# Shaping a minibinder for Nocardia RNA polymerase subunit beta

Target sequence: MNQSPISEPTDTAFGRRDYYRKRFDLPASVEPYANRIIVKVGAIAAITMPEILGKWVLEALVARGTESGPVILHTRTRRWTFLLEPDIAFEDYELYAEMYRRSVTIAPVGASVALPAPTDPEDGYRTWKVLPPSMFRPSAALLVEIIRDCARQHRGGNE

Starting binder: MIKKGETAIQYVIRLVAEVKASKPKSEYKKMAEKLQKKIKKDYKKAGDEFEIVFPPMVLYVLLLN

Folding the sequences together gives this model.
């Protein structure tokens, strides 16, 4: 049985890039030197936040009947990156600063977002927290509103 | 310099506070550009993948607040 047709190629950066492109509609590319798999912000949006906020955002999406789309966990920092439809104004610096004060980072247009890759070091990089078998990505504008709502809920008696 | 146990965001907020304490508002745009370069350099030294993006205009808005 060692002659089974190879329908399972070795998991490589290029193979996984193709998988991401075809299965999830992620416009991924492979960087030549680091052999990382990246997407460029502009074709997607990327918003990164602390794990606890990420969990609350997921709960809020579920409550709305909305899929989360793909979510990356950066294992060392325990921050989550949501991959989203790019429906925010990338020159809205007030929005960036508002989110930043909440420990939330909006990636600017042209930034590279690294996806989990077989070439990643075994420990301390990134993995999929959520990877639904879907091409859907939620609105970045919606996530901003959910984050604002979550911040209000956790201020309690302060406002 | 990022302190032990300090997050990247905490570091940026601290640097912004230091500029606000020592510089007049007329210098904030220039300082925002200097801070952006310093933060990029310091994150590269600190290791891990650079996940935080600091356009100078974002830093300028943080200084004005």
């Amino acid at each position: 049985m060692n002659q089974s047709p190879i329908s399972e190629p070795t998991d490589t950066a290029f193979g996984r890039r193709d998988y991401y492109r075809k299965r999830f509609d992620l416009p991924a590319s492979v960087e030549p030197y680091a052999n990382r798999i990246i997407v460029k912000v502009g074709a997607i949006a990327a918003i990164t936040m602390p794990e606890i906020l990420g969990k609350w955002v997921l709960e809020a999406l579920v409550a709305r009947g909305t899929e989360s789309g793909p979510v990356i966990l950066h294992t060392r920092t325990r921050r989550w990156t949501f991959l989203l439809e790019p429906d925010i104004a990338f020159e809205d610096y007030e929005l960036y600063a508002e989110m930043y004060r909440r420990s939330v980072t909006i990636a600017p247009v042209g930034a590279s977002v690294a996806l989990p890759a077989p070439t990643d070091p075994e420990d301390g990089y990134r993995t999929w927290k959520v990877l639904p078998p879907s091409m859907f990505r939620p609105s970045a504008a919606l996530l901003v509103e959910i984050i604002r709502d979550c911040a209000r809920q956790h201020r309690g008696g302060n406002e | 310099m990022i302190k032990k146990g300090e997050t990247a965001i905490q570091y940026v907020i601290r640097l912004v506070a230091e500029v606000k304490a020592s510089k007049p508002k007329s210098e904030y745009k220039k300082m925002a550009e200097k801070l952006q370069k310093k933060i990029k350099k310091d994150y590269k030294k600190a290791g891990d993948e650079f996940e935080i993006v600091f356009p100078p205009m974002v830093l300028y808005v943080l200084l004005l607040n």

The target is DNA-directed RNA polymerase subunit beta from Nocardia, possibly a single domain of it. The site spans a helical face (Tyr93, Glu94, Tyr96, Ala97, Tyr100 and Arg101), loop residues including Thr105, Ala107 and Pro108, and the strand residues Arg79 and Arg126. All structures and binding changes here are computed predictions, not measurements.

The binder has 65 residues. Each candidate adds mutations to the baseline, the best design so far, and is compared with it.

## The binder's first helix and loop

V12A trims a valine in the first helix. The starting binder cannot be placed reliably on the target, so its contacts are unknown. Is this candidate predicted to bind more strongly or more weakly?

Result: Neither; it comes out about the same and is not kept. Its placement is still uncertain, so contacts offer no explanation.

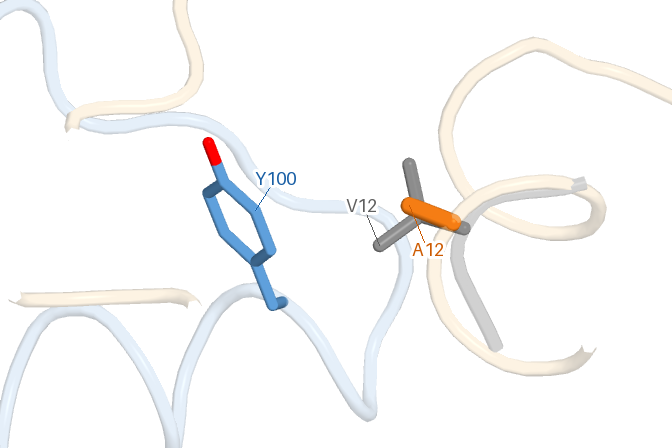
V12A near target Tyr100, with the old side chain gray, the new one orange and target residues blue. In every panel, a dashed line is a polar contact in that particular model; the discussion ignores those that don't recur across predictions.

E49W swaps an acidic loop residue, its partners also unknown, for a large aromatic one. Is that a predicted improvement or a regression?

Result: Neither; it performs on par. No dependable binding position emerges, and the binder keeps Glu49.

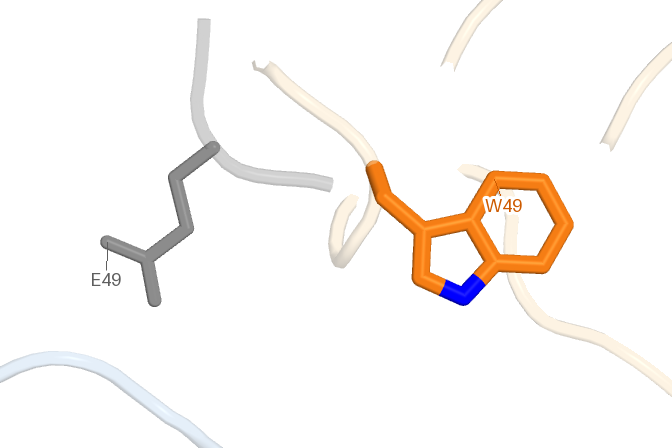
E49W, with the old binder laid onto the new pose and no target residue near enough to draw.

I52V removes one carbon from a loop isoleucine with no established contacts. Is the change expected to favour binding?

Result: It is neutral in the prediction, so Ile52 stays. The valine is modelled against target Ala107 and Pro108, but that placement brings no clear advantage.

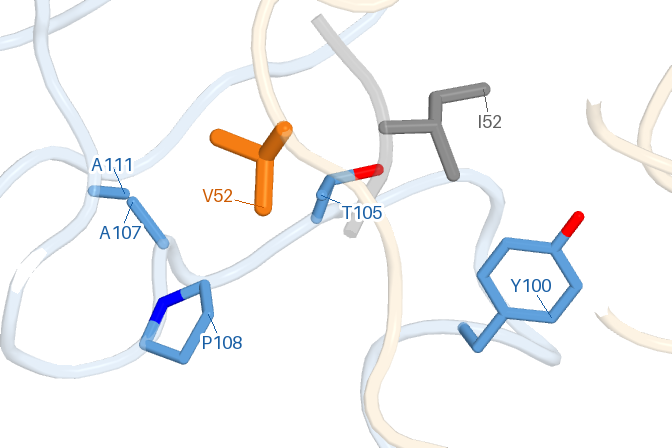
I52V with target Tyr100, Thr105, Ala107 and Pro108.

V53Y replaces the next loop residue, likewise unplaced, with tyrosine. Is the computed effect a gain, a loss or neutral?

Result: Neutral. The added ring leaves the binder's position unresolved, and the baseline stands.

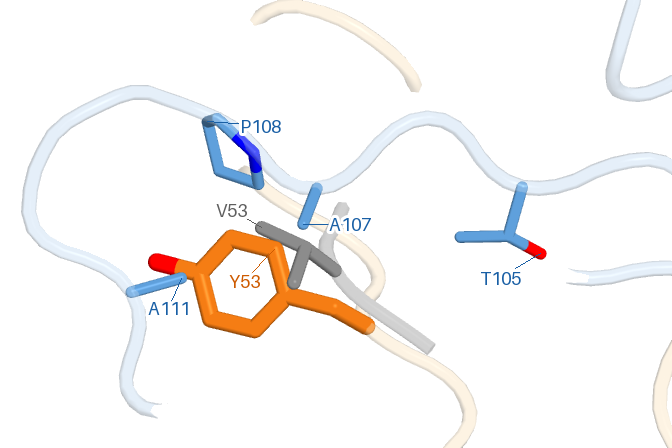
V53Y with target Thr105, Ala107, Pro108 and Ala111.

I13M exchanges a branched residue of the first helix, its contacts unknown, for flexible methionine. Is it harmful or helpful?

Result: Helpful, by prediction, and this candidate becomes the baseline. The binder now has a defined position, with Met13 against target Tyr100. Methionine's longer reach may let it settle on the ring, a common partner for its sulfur-containing side chain.

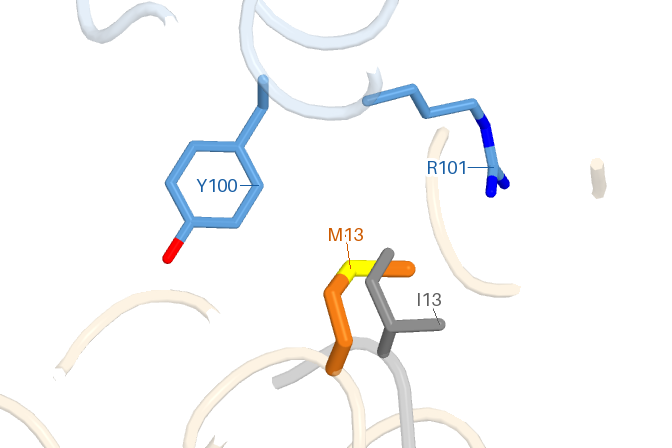
I13M with target Tyr100 and Arg101.

## Along the loop and into the third helix

P55W puts tryptophan in place of a loop proline that rests on target Tyr93 and Pro108. Does it sacrifice predicted binding strength?

Result: Yes, a great deal, and it is dropped. The binder no longer docks convincingly. The bulky double ring may simply not fit where proline sat.

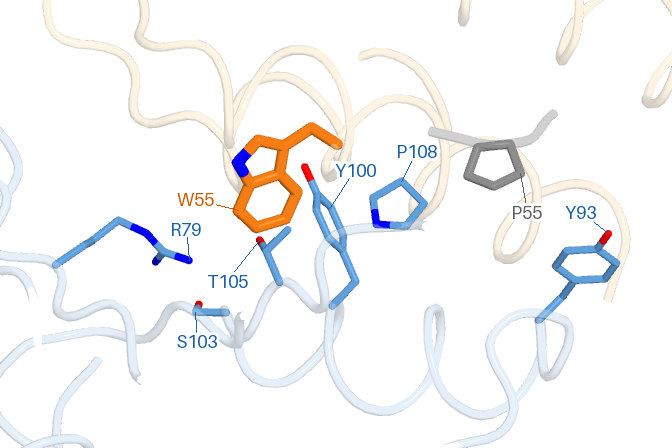
P55W laid onto the earlier design's pose, with target residues including Tyr93, Tyr100 and Pro108.

F50A/L62Y changes the loop's Phe50, which has no consistent partner, and the third helix's Leu62, which lies against target Ala97, Tyr100 and Arg101. Should we expect a stronger binder or a weaker one?

Result: A far weaker one is predicted, and neither mutation is kept. A reliable placement is lost. Tyrosine may crowd the target helix, though the effects of the two mutations cannot be separated.

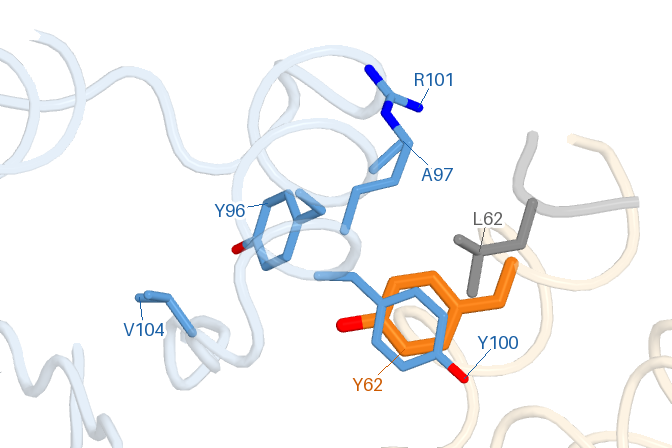
L62Y with target Tyr96, Ala97, Tyr100 and Arg101.

F50D turns that same unengaged phenylalanine into a short, negatively charged aspartate. Is this an improvement or a regression?

Result: A large predicted improvement, and the new baseline. Asp50 forms salt bridges with target Arg36 and Arg126. The binder shifts, bringing its Ile52 onto target Pro108, while its Glu51 loses a salt bridge to target Arg36. The likely benefit is a negative charge well placed in a positive patch.

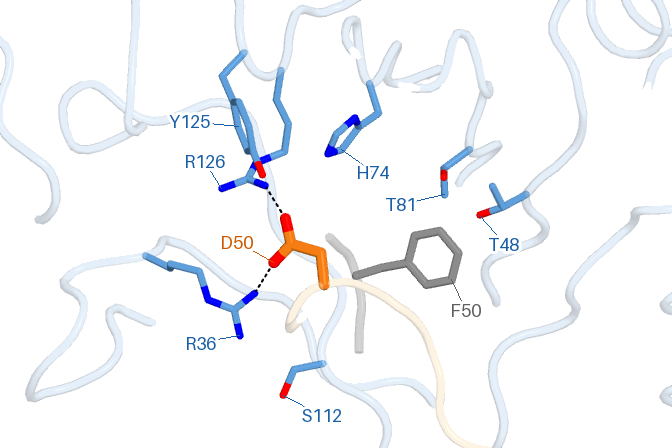
F50D among target residues including Arg36, His74, Tyr125 and Arg126.

D50E keeps the charge that pairs with target Arg36 and Arg126 but sets it one carbon farther out. Is that favourable?

Result: No, it is predicted to be highly unfavourable, so Asp50 stays. Glutamate pairs with target Arg79 instead, and the binder moves. Its Ile52 leaves target Thr105 and Pro108, and its Phe54 leaves target Tyr96. Charge alone seems insufficient: the acid's length must also suit the neighbouring packing.

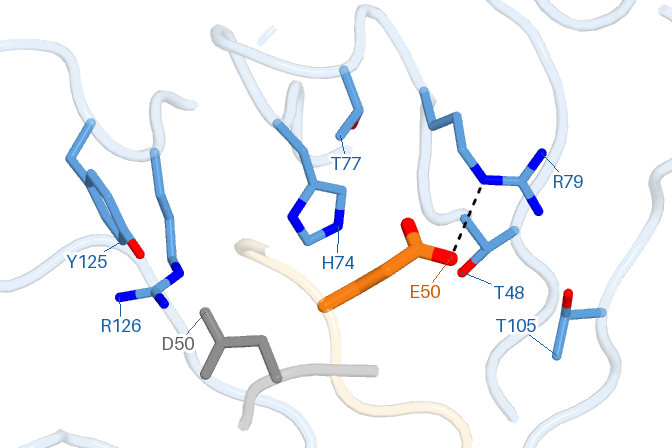
D50E with target residues including Thr77, Arg79 and Arg126.

F54L replaces a loop ring that touches target Tyr96, Tyr100 and Thr105 with the smaller leucine. Gain, loss or neutral?

Result: A predicted gain, carried forward. Leu54 touches only Tyr100 on the target, while binder Leu62 picks up contact with target Arg101. Less bulk in the loop may let the third helix seat more comfortably.

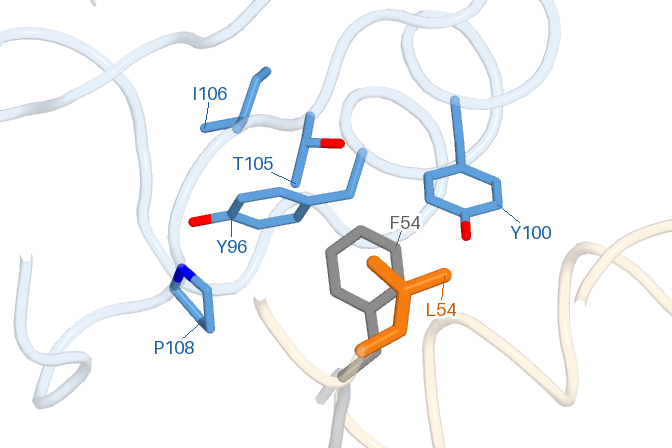
F54L with target Tyr96, Tyr100, Thr105 and Pro108.

V58I enlarges a valine of the third helix that nestles among target Tyr93, Tyr96 and Ala97. Does the extra carbon harm or help?

Result: It harms predicted binding, and Val58 remains. Isoleucine keeps the tyrosine contacts, but both it and binder Val61 lose target Ala97. The larger side chain probably props the helices apart.

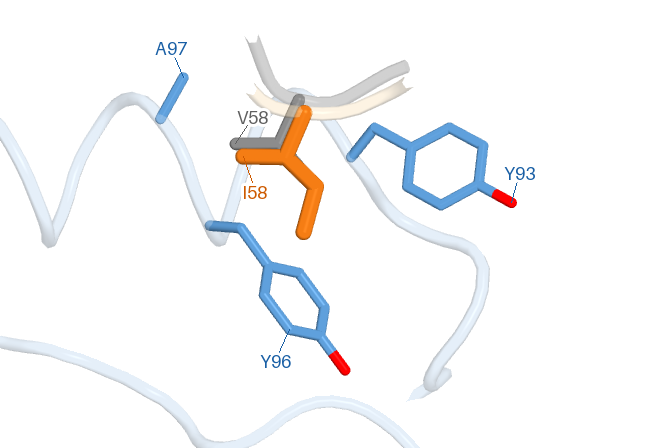
V58I with target Tyr93, Tyr96 and Ala97.

D48F/P55R alters two loop residues: Asp48, which has no lasting target contact, and Pro55, which in this baseline touches target Pro108. Does the pair cost predicted binding strength?

Result: No, computed strength improves, and both mutations join the baseline. Arg55 hydrogen-bonds to the backbone of target Phe90 and lies along target Tyr93, Tyr96 and Pro108. Phe48 finds no regular partner, and binder Glu51 loses a salt bridge to target Arg79. Slender, flexible arginine may fit where tryptophan did not, but neither mutation is tested alone, so the credit belongs to the pair.

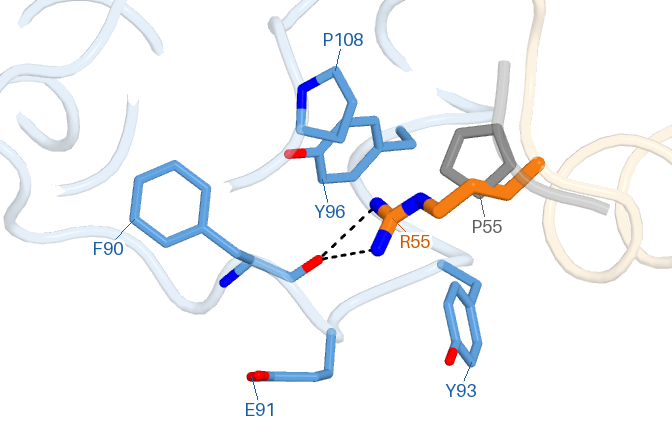
P55R with target Phe90, Glu91, Tyr93, Tyr96 and Pro108.

## The contact with target Tyr100

V12L lengthens the first helix's valine, which now sits against target Tyr100. Is the modelled binding stronger or weaker?

Result: Weaker, so the baseline holds. Leu12 still meets the tyrosine, but binder Leu62 loses touch with it, and a restored salt bridge between binder Glu51 and target Arg79 does not compensate. Leucine may disturb the shared packing around the ring.

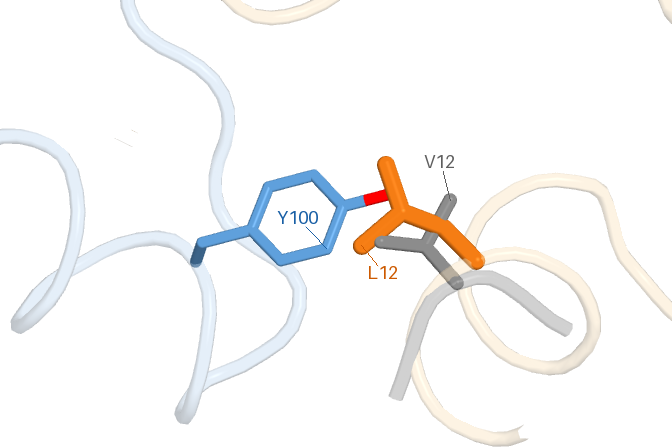
V12L beside target Tyr100.

V12L/F48N combines the same change at target Tyr100 with a polar replacement for the loop's unpartnered Phe48. Is this an improvement or a regression?

Result: A predicted regression, and both are set aside. Again Leu12 touches target Tyr100 while binder Leu62 loses it, and Asn48 makes no persistent contact. Since V12L alone also does worse, it is the likelier cause.

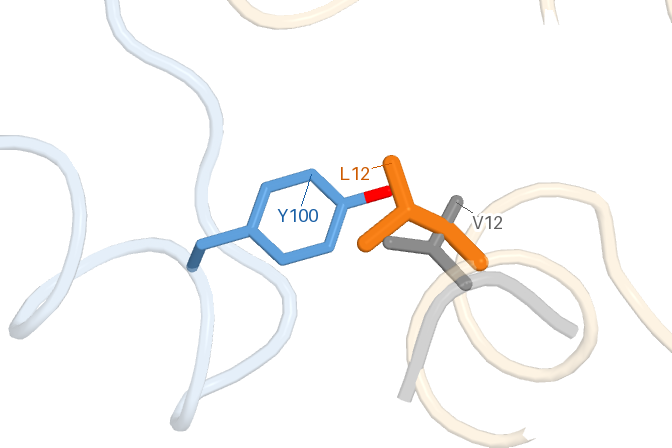
V12L in the V12L/F48N candidate, beside target Tyr100.

## The middle of the binder's loop

E51F puts an aromatic ring in place of a glutamate that only grazes target Thr77 and Arg79. Is this a favourable change?

Result: No, the prediction is unfavourable, and Glu51 stays. Phe51 does settle against both residues, and binder Leu62 gains a backbone hydrogen bond to target Arg101. These contacts do not explain the decline, though removing a negative charge near an arginine may matter.

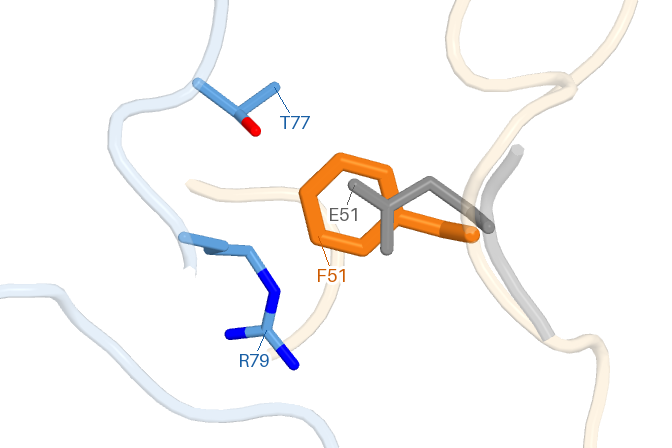
E51F with target Thr77 and Arg79.

I52Y introduces tyrosine where isoleucine lies across target Thr105, Ala107 and Pro108. Is it a gain, a loss or neutral?

Result: A large predicted loss, so Ile52 is retained. The binder shifts, Tyr52 merely brushes target Thr77, and binder Leu62 comes away from target Tyr100. Given that valine was tolerated in the starting design, this patch seems to prefer a compact aliphatic side chain.

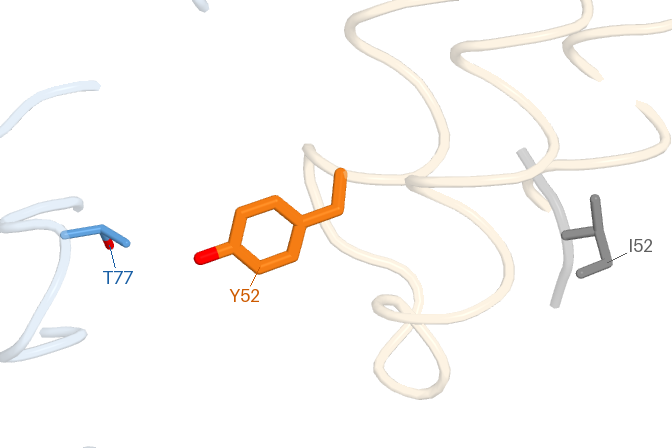
I52Y near target Thr77, with the old binder laid onto the new pose.

## The whole interface

The best design carries I13M/D48F/F50D/F54L/P55R. It is predicted to bind far better than the start, and its interface is modelled with confidence.

Final sequence: MIKKGETAIQYVMRLVAEVKASKPKSEYKKMAEKLQKKIKKDYKKAGFEDEIVLRPMVLYVLLLN

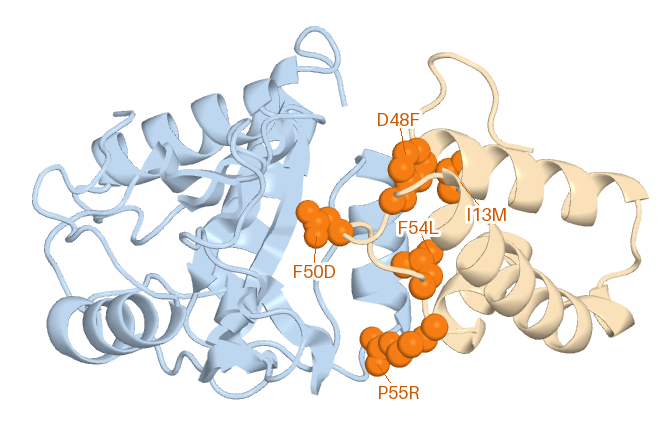
The final complex, with the target pale blue, the binder pale orange and side chains that differ from the start as orange spheres.

The predictions favour a binder that surrounds target Tyr100 with moderately sized hydrophobic side chains: Ile9, Val12, Met13, Leu54 and Leu62. The binder's Met57, Val58 and Val61 extend that surface to target Tyr93, with valine preferred over isoleucine at position 58.

In the binder's loop, they favour a short acid at 50, which pairs with target Arg126 in the final model, glutamate over phenylalanine at 51, and a compact branched residue at 52. Arginine at 55 reaches the backbone of target Phe90, though its benefit is seen only together with D48F.

The main thing to avoid is extra bulk where the fit is already close. Leucine at binder position 12, glutamate at 50, tyrosine at 52, tryptophan at 55 and isoleucine at 58 all weaken predicted binding, in some cases through just one added carbon.